Substitutions in an antibody Fv against the Obg OCT domain

The target is the OCT domain of the GTPase Obg from Lactobacillus johnsonii. The site in question is a mixed surface of helix, strand and loop, and the binder is an antibody Fv.

Target sequence: YKKPEDEGFKVERTGEHSFVVTGNKLERLVQRTNLDHTDGIMLLARKLKRLGVDEALRENGAVTGDDVSIADFTFEFVD

Starting design: VH: QVQLQESGPGLVKPSQTLSLTCSFSGFSLTGRNVAIGWIRQPSGKGLEWLAYIYASDNTYYNPSLKSRLTISKDTSKNQVSLKITSVTAADTAVYFCARVMHRGLMYWGQGTLVTVSS VL: DIQMTQSTSSLSASVGDRVTITCRASQRLSNSFAWYQQKPGKAVKLLIYYASILRSGVPSRFSGSGSGTDYTLTISSLQQEDFATYFCQQTYDYPLTFGQGTKLEIK

Structure prediction before any mutation:
Amino acid sequence: YKKPEDEGFKVERTGEHSFVVTGNKLERLVQRTNLDHTDGIMLLARKLKRLGVDEALRENGAVTGDDVSIADFTFEFVD
Amino acid sequence: QVQLQESGPGLVKPSQTLSLTCSFSGFSLTGRNVAIGWIRQPSGKGLEWLAYIYASDNTYYNPSLKSRLTISKDTSKNQVSLKITSVTAADTAVYFCARVMHRGLMYWGQGTLVTVSS
Amino acid sequence: DIQMTQSTSSLSASVGDRVTITCRASQRLSNSFAWYQQKPGKAVKLLIYYASILRSGVPSRFSGSGSGTDYTLTISSLQQEDFATYFCQQTYDYPLTFGQGTKLEIK
Repeated sequence: YKKPEDEGFKVERTGEHSFVVTGNKLERLVQRTNLDHTDGIMLLARKLKRLGVDEALRENGAVTGDDVSIADFTFEFVD
Repeated sequence: QVQLQESGPGLVKPSQTLSLTCSFSGFSLTGRNVAIGWIRQPSGKGLEWLAYIYASDNTYYNPSLKSRLTISKDTSKNQVSLKITSVTAADTAVYFCARVMHRGLMYWGQGTLVTVSS
Repeated sequence: DIQMTQSTSSLSASVGDRVTITCRASQRLSNSFAWYQQKPGKAVKLLIYYASILRSGVPSRFSGSGSGTDYTLTISSLQQEDFATYFCQQTYDYPLTFGQGTKLEIK
């Protein structure tokens, strides 16, 4: 099963070392995830990779160490 | 990329106020999980956590220095400041600032030595 | 306050050795725990956070394990650049506290 519109997202560079990723379903996923807990962080990382967020960031010029903001959370891009 | 640099007076006399500034670049202080922290290390000794200030303005202080510490930020300048009042020789240390993400100290500055001496 | 104890202050090893550094907390942690590496003249590096998650860019020979009160940093095959001082830190409750450090020296 795959719902392309539910997994839709947009990557935008917001600075020399920063990006924002937007998408209604993706932002809700981040906001619902308990990022104070190891399981939550690892689950989110796997979902972002499966949805192609890492690849899209790379294609938009992200390098290891760049900030990626999704909703009200900031993450480090790792290539 | 991400860089943090501490600046301070080098030498401070006892009973005075020690003021430190952390200037950072390569990121903005944004996201509710992101903070700037201060840590110190006396010569040849361990690390001591001093304070965190989050992007949300929530602040946390080491209670062993509690009323002596003030942490503040100026987001327009990408700076965070720490003040320590009524210093003594026990406050002689290398002072580090660091970018905090998920409670870990992800990036550290090189540190600045502050000596408290008469 | 949560006290963090690194029972070994100095440890000698050779390149290629498997090295284990331990840290004990005075109460149970919920894996809110980190390891740091410090070398003279270099910025302190975060190696491991949440007890076992390897920081991006840290070599895979580093690993963290443990639960409750007992935590371990392992270097599976020691390299020349790994000689440093290692600190543990609990991130479970304020005030945040560090162990006193373990200096890893060349034999």

On the target, one part of the site runs from the loop residues L35, D36 and H37 into a helix bearing T38, D39, I41 and M42. The other is mostly strand and includes D67, F73, T74, F75 and E76, with T64 and D72 in adjoining loops. Binder residues are marked VH or VL and numbered sequentially along each chain, not by an antibody scheme. All structures and changes in binding here come from computation, not experiment. Each variant is built on and compared with the template, meaning the best design so far.

VH R32K changes CDR-H1 of the starting design, which has no reliably modelled pose, so the arginine's contacts are unknown. The predicted effect is neutral, and the template stays. The lysine lies against target D72 and F73 and makes a backbone-to-backbone hydrogen bond with D72, though these contacts bring no clear advantage.

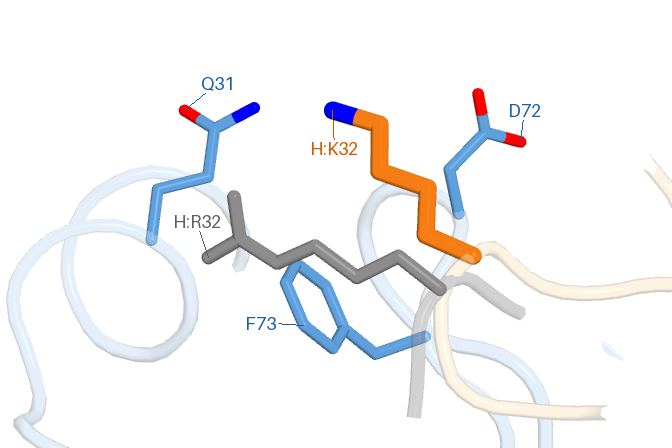
VH R32K, with the old side chain in gray, the new one in orange, and target Q31, D72 and F73 in blue. Dashes in these pictures mark polar contacts in a single prediction; the discussion ignores those that don't recur across predictions.

VH N33G removes the neighboring side chain, whose contacts are likewise undefined. The calculation disfavors it. This variant cannot be placed with confidence either, so there is no structural explanation to offer.

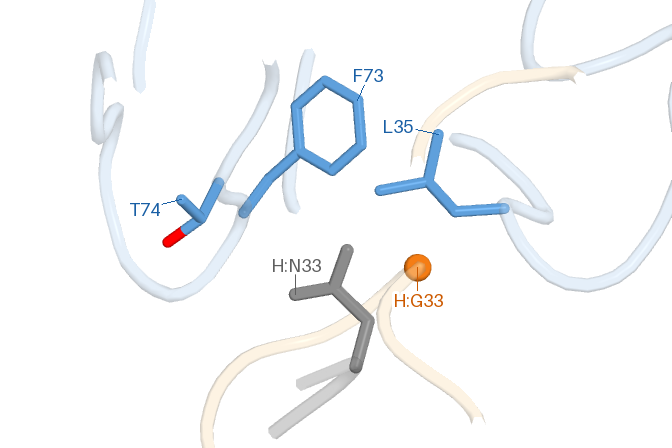
VH N33G beside target L35, F73 and T74.

VL A51V enlarges a CDR-L2 residue with no established partner. The prediction is essentially unchanged, and the pose remains uncertain.

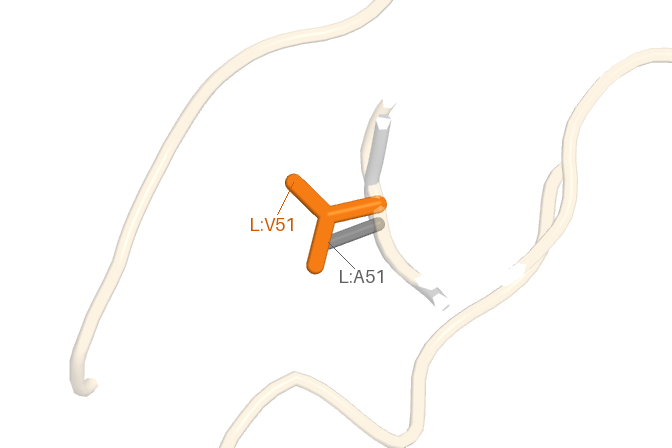
VL A51V, with the old binder laid onto the new pose and no target residue near enough to draw.

VL S32D puts a carboxylate in CDR-L1, replacing a serine whose contacts are also unknown. The predicted effect is positive, and this becomes the template. In a pose that is now well defined, the aspartate rests against target H37 and hydrogen bonds to H37, T38 and the T38 backbone. A short hydrogen-bond acceptor probably suits this cluster of donors where the helix begins.

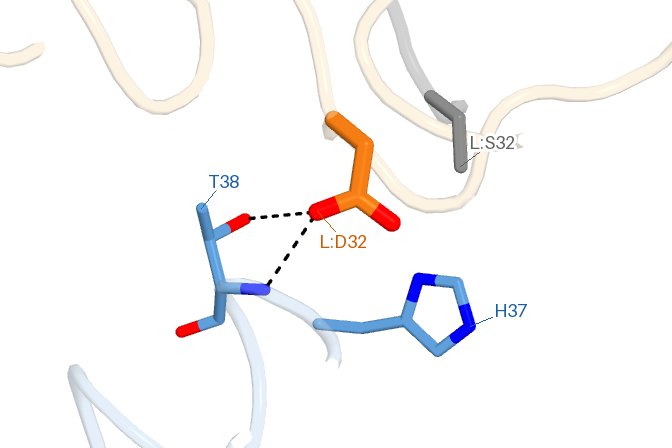
VL S32D with target H37 and T38.

VH N33H replaces an asparagine that now touches target F73 and hydrogen bonds to the T74 backbone. It is disfavored by the calculation. Histidine keeps the F73 contact but turns to target L35, touching it and bonding to its backbone. The original bond to the strand appears to be worth more.

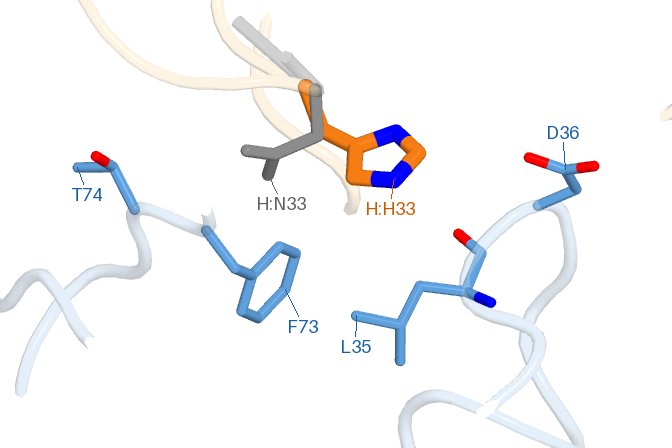
VH N33H among target L35, D36, F73 and T74.

VL N31V changes a CDR-L1 residue whose backbone hydrogen bonds to target T38. Here the predicted effect is negative. Valine leans on T38 without that bond, while VL D32 loses target H37 and VH H102 loses target I41. The branched side chain may shift the loop and unsettle nearby contacts.

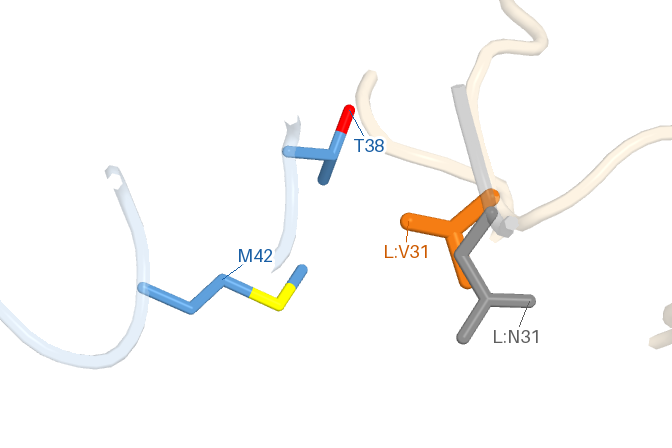
VL N31V near target T38 and M42.

VL R55K swaps one positive charge for another in CDR-L2, where the arginine forms a salt bridge with target E76. The calculation favors it, and it joins the template. Lysine keeps the bridge and also packs against E76, while VL N31 gains packing with target T38 and VL S56 with target T64. The slimmer side chain may let VL settle closer.

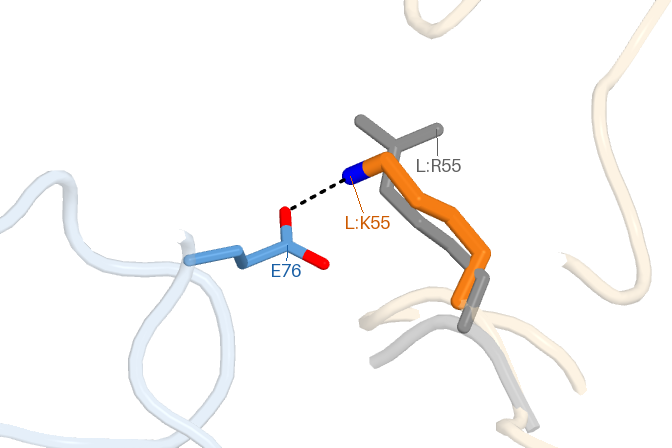
VL R55K and target E76, with the old binder laid onto the new pose.

VH A35G removes a methyl group from a CDR-H1 residue that has no lasting contact with the target. The predicted effect is strongly positive, and the substitution is carried forward. Glycine makes no contact either, but VH R103 in CDR-H3 gains a hydrogen bond to the backbone of target D36. Extra room or flexibility may let that loop adjust, although the contacts alone hardly explain so large a gain.

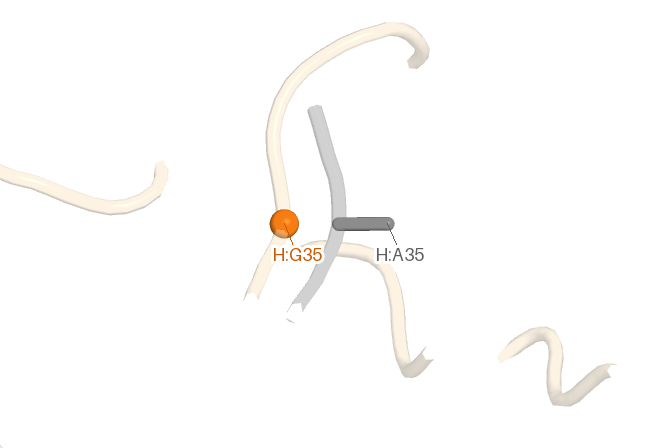
VH A35G, with no target residue close enough to show.

VL Y92D replaces a CDR-L3 ring that lies against target H37. The variant is disfavored by the calculation. Aspartate hydrogen bonds to H37 instead, and the bond from VH R103 to target D36 disappears. A polar contact seems a poor exchange for aromatic packing here.

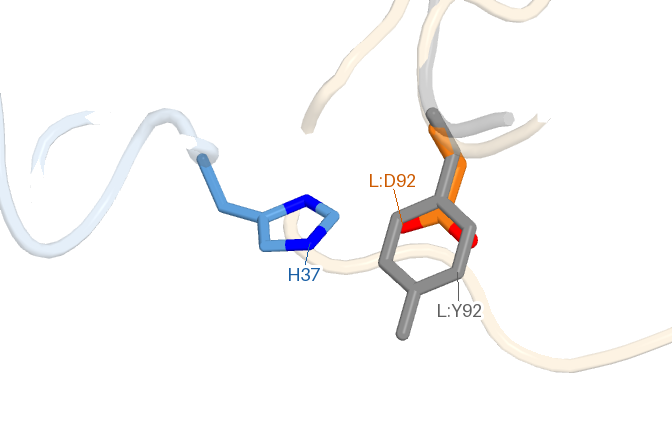
VL Y92D next to target H37.

VH H102L alters the CDR-H3 residue that packs against target I41. Its predicted effect is negative. Leucine only grazes target L35 and I41, suggesting that the shape of the histidine matters more than added hydrophobicity, even beside nonpolar partners.

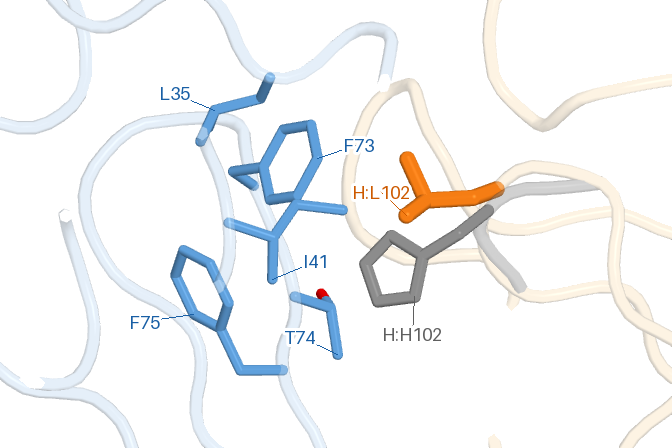
VH H102L with target L35, I41, F73, T74 and F75.

VH R99I removes the CDR-H3 charge that pairs with target D67. The calculation disfavors the change. Isoleucine finds no stable partner, and VH R32 also loses its salt bridge with target D72. New contacts elsewhere, including VH F27 against D67, apparently cannot make up for the lost charge pairs.

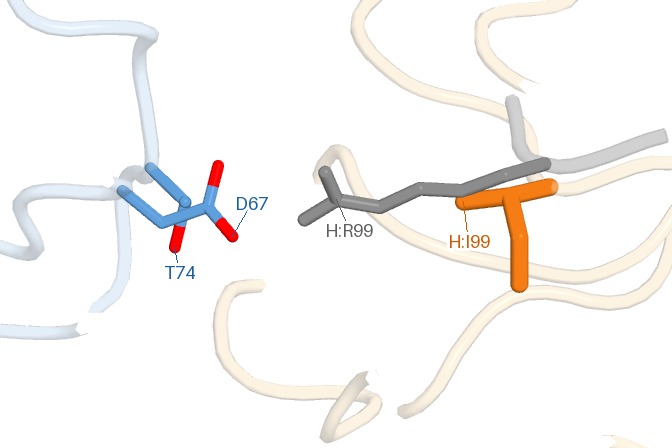
VH R99I near target D67 and T74.

VL D32Q puts a longer, neutral side chain in place of the aspartate bonded to target H37 and T38. It is strongly disfavored by the calculation. Glutamine bonds to the target D36 backbone instead, and VH H102, VH R103 and VL Y49 lose their respective contacts with target I41, D36 and E76. Other contacts form, but the spread of losses suggests that the aspartate helps position both chains.

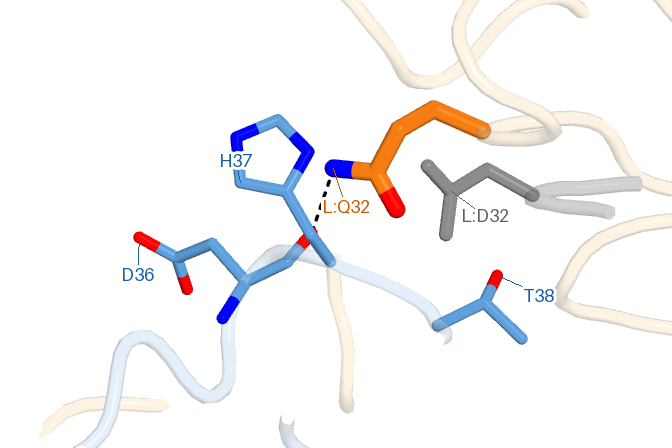
VL D32Q beside target D36, H37 and T38.

VL Y92F takes the hydroxyl off the ring that rests on target H37. The calculation shows no real preference, so tyrosine stays. Phenylalanine packs against H37 too, which together with VL Y92D points to the ring as the useful part.

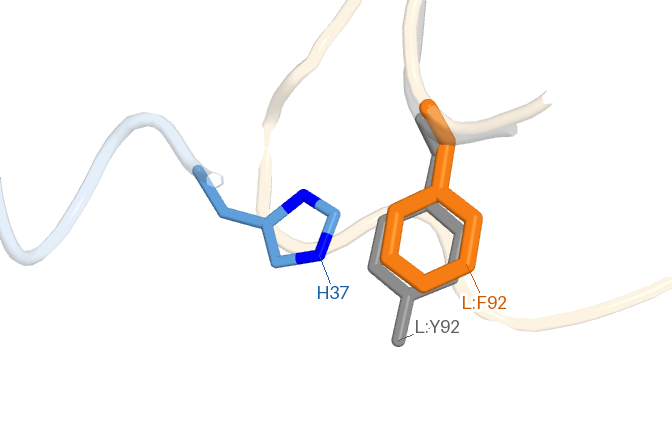
VL Y92F with target H37.

VL D32S restores the starting serine where aspartate engages target H37 and T38. The predicted effect is strongly negative. Serine merely brushes target D36 and H37, and the same VH H102, VH R103 and VL Y49 contacts vanish as with glutamine. Polarity alone seems insufficient, and the position probably needs aspartate's charge, its reach or both.

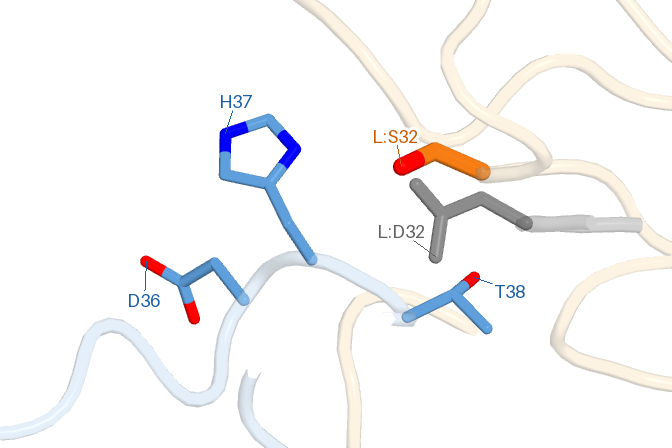
VL D32S facing target D36, H37 and T38.

VH F27S shrinks a CDR-H1 residue that only skims target D67. The computed outcome is about even, and the template is retained. Serine hydrogen bonds to D67 and some packing is added elsewhere, but VH R32 loses its packing and salt bridge with target D72. The gains and losses plausibly cancel.

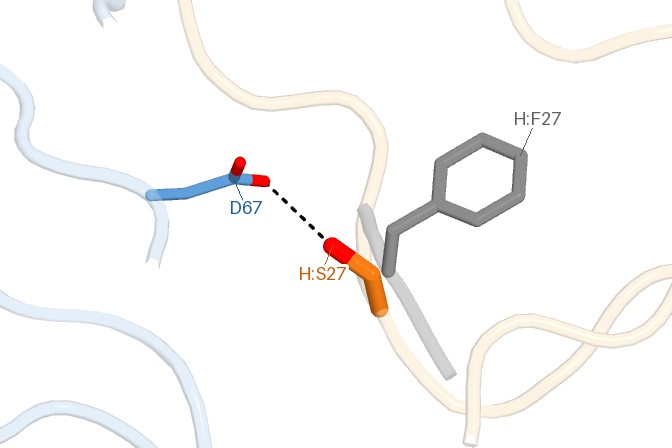
VH F27S beside target D67.

VH V34Q lengthens a CDR-H1 residue that sits against target T74. This is disfavored by the calculation. Glutamine still touches T74, but the hydrogen bonds from the VH T30 backbone to T74 and from VH R103 to target D36 are lost. Despite new contacts elsewhere, the longer side chain may displace the VH loops.

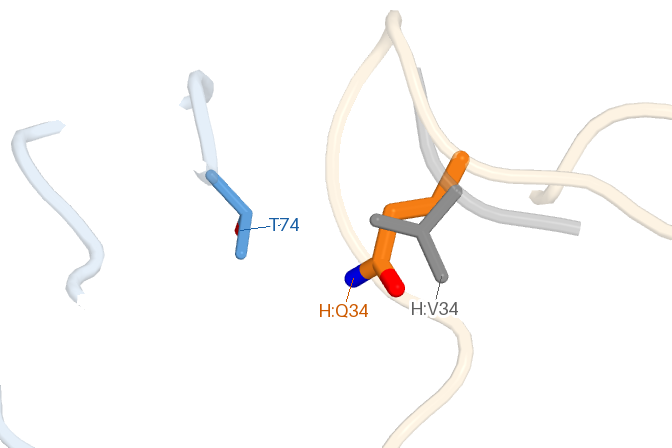
VH V34Q with target T74.

VL S30Y adds a large ring in CDR-L1, where serine lightly contacts target H37, T38 and D39. The predicted effect is negative. Tyrosine scarcely reaches T38, and although VH H102 gains target F75, VH R103 loses its bond to target D36. The bulk seems to disturb the fit while adding little packing of its own.

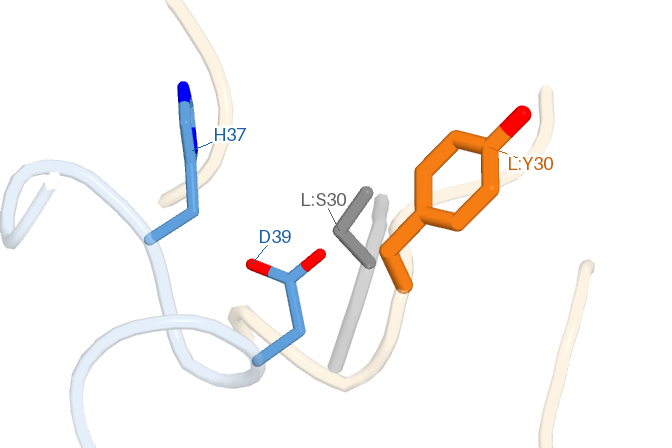
VL S30Y near target H37 and D39.

The best design of the series carries VL S32D, VL R55K and VH A35G. The calculation strongly favors it over the start and models its interface with confidence.

Final design: VH: QVQLQESGPGLVKPSQTLSLTCSFSGFSLTGRNVGIGWIRQPSGKGLEWLAYIYASDNTYYNPSLKSRLTISKDTSKNQVSLKITSVTAADTAVYFCARVMHRGLMYWGQGTLVTVSS VL: DIQMTQSTSSLSASVGDRVTITCRASQRLSNDFAWYQQKPGKAVKLLIYYASILKSGVPSRFSGSGSGTDYTLTISSLQQEDFATYFCQQTYDYPLTFGQGTKLEIK

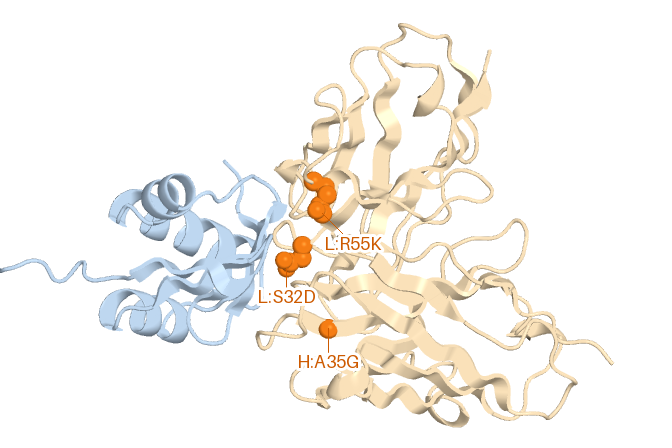
The whole final complex, with the target in pale blue, the binder in pale orange, and the side chains that differ from the start as orange spheres.

For this target, the predictions favor an aspartate at VL 32 to hydrogen bond with target H37 and T38, supported by asparagine at VL 31 and an aromatic ring, tyrosine or phenylalanine, at VL 92. Target I41 is covered by VL Y50 and by VH 102, where histidine is preferred to leucine. The acidic residues around the strands are met by positive charges: VH R99 for D67, VL K55 for E76 and VH R32 for D72, though that last pairing appears tradeable. Along target F73 to F75, the modelled interface uses asparagine at VH 33, a compact valine at VH 34 and packing from VH M101, with glycine favored nearby at VH 35.

The predictions argue against neutral replacements for VL D32 or VH R99, against losing the ring at VL 92, and against extra bulk at VL 30 or VH 34. They also favor keeping VH R103 bonded to the target D36 backbone and VH H102 against target I41, since several disfavored substitutions at other positions break one or both of these contacts.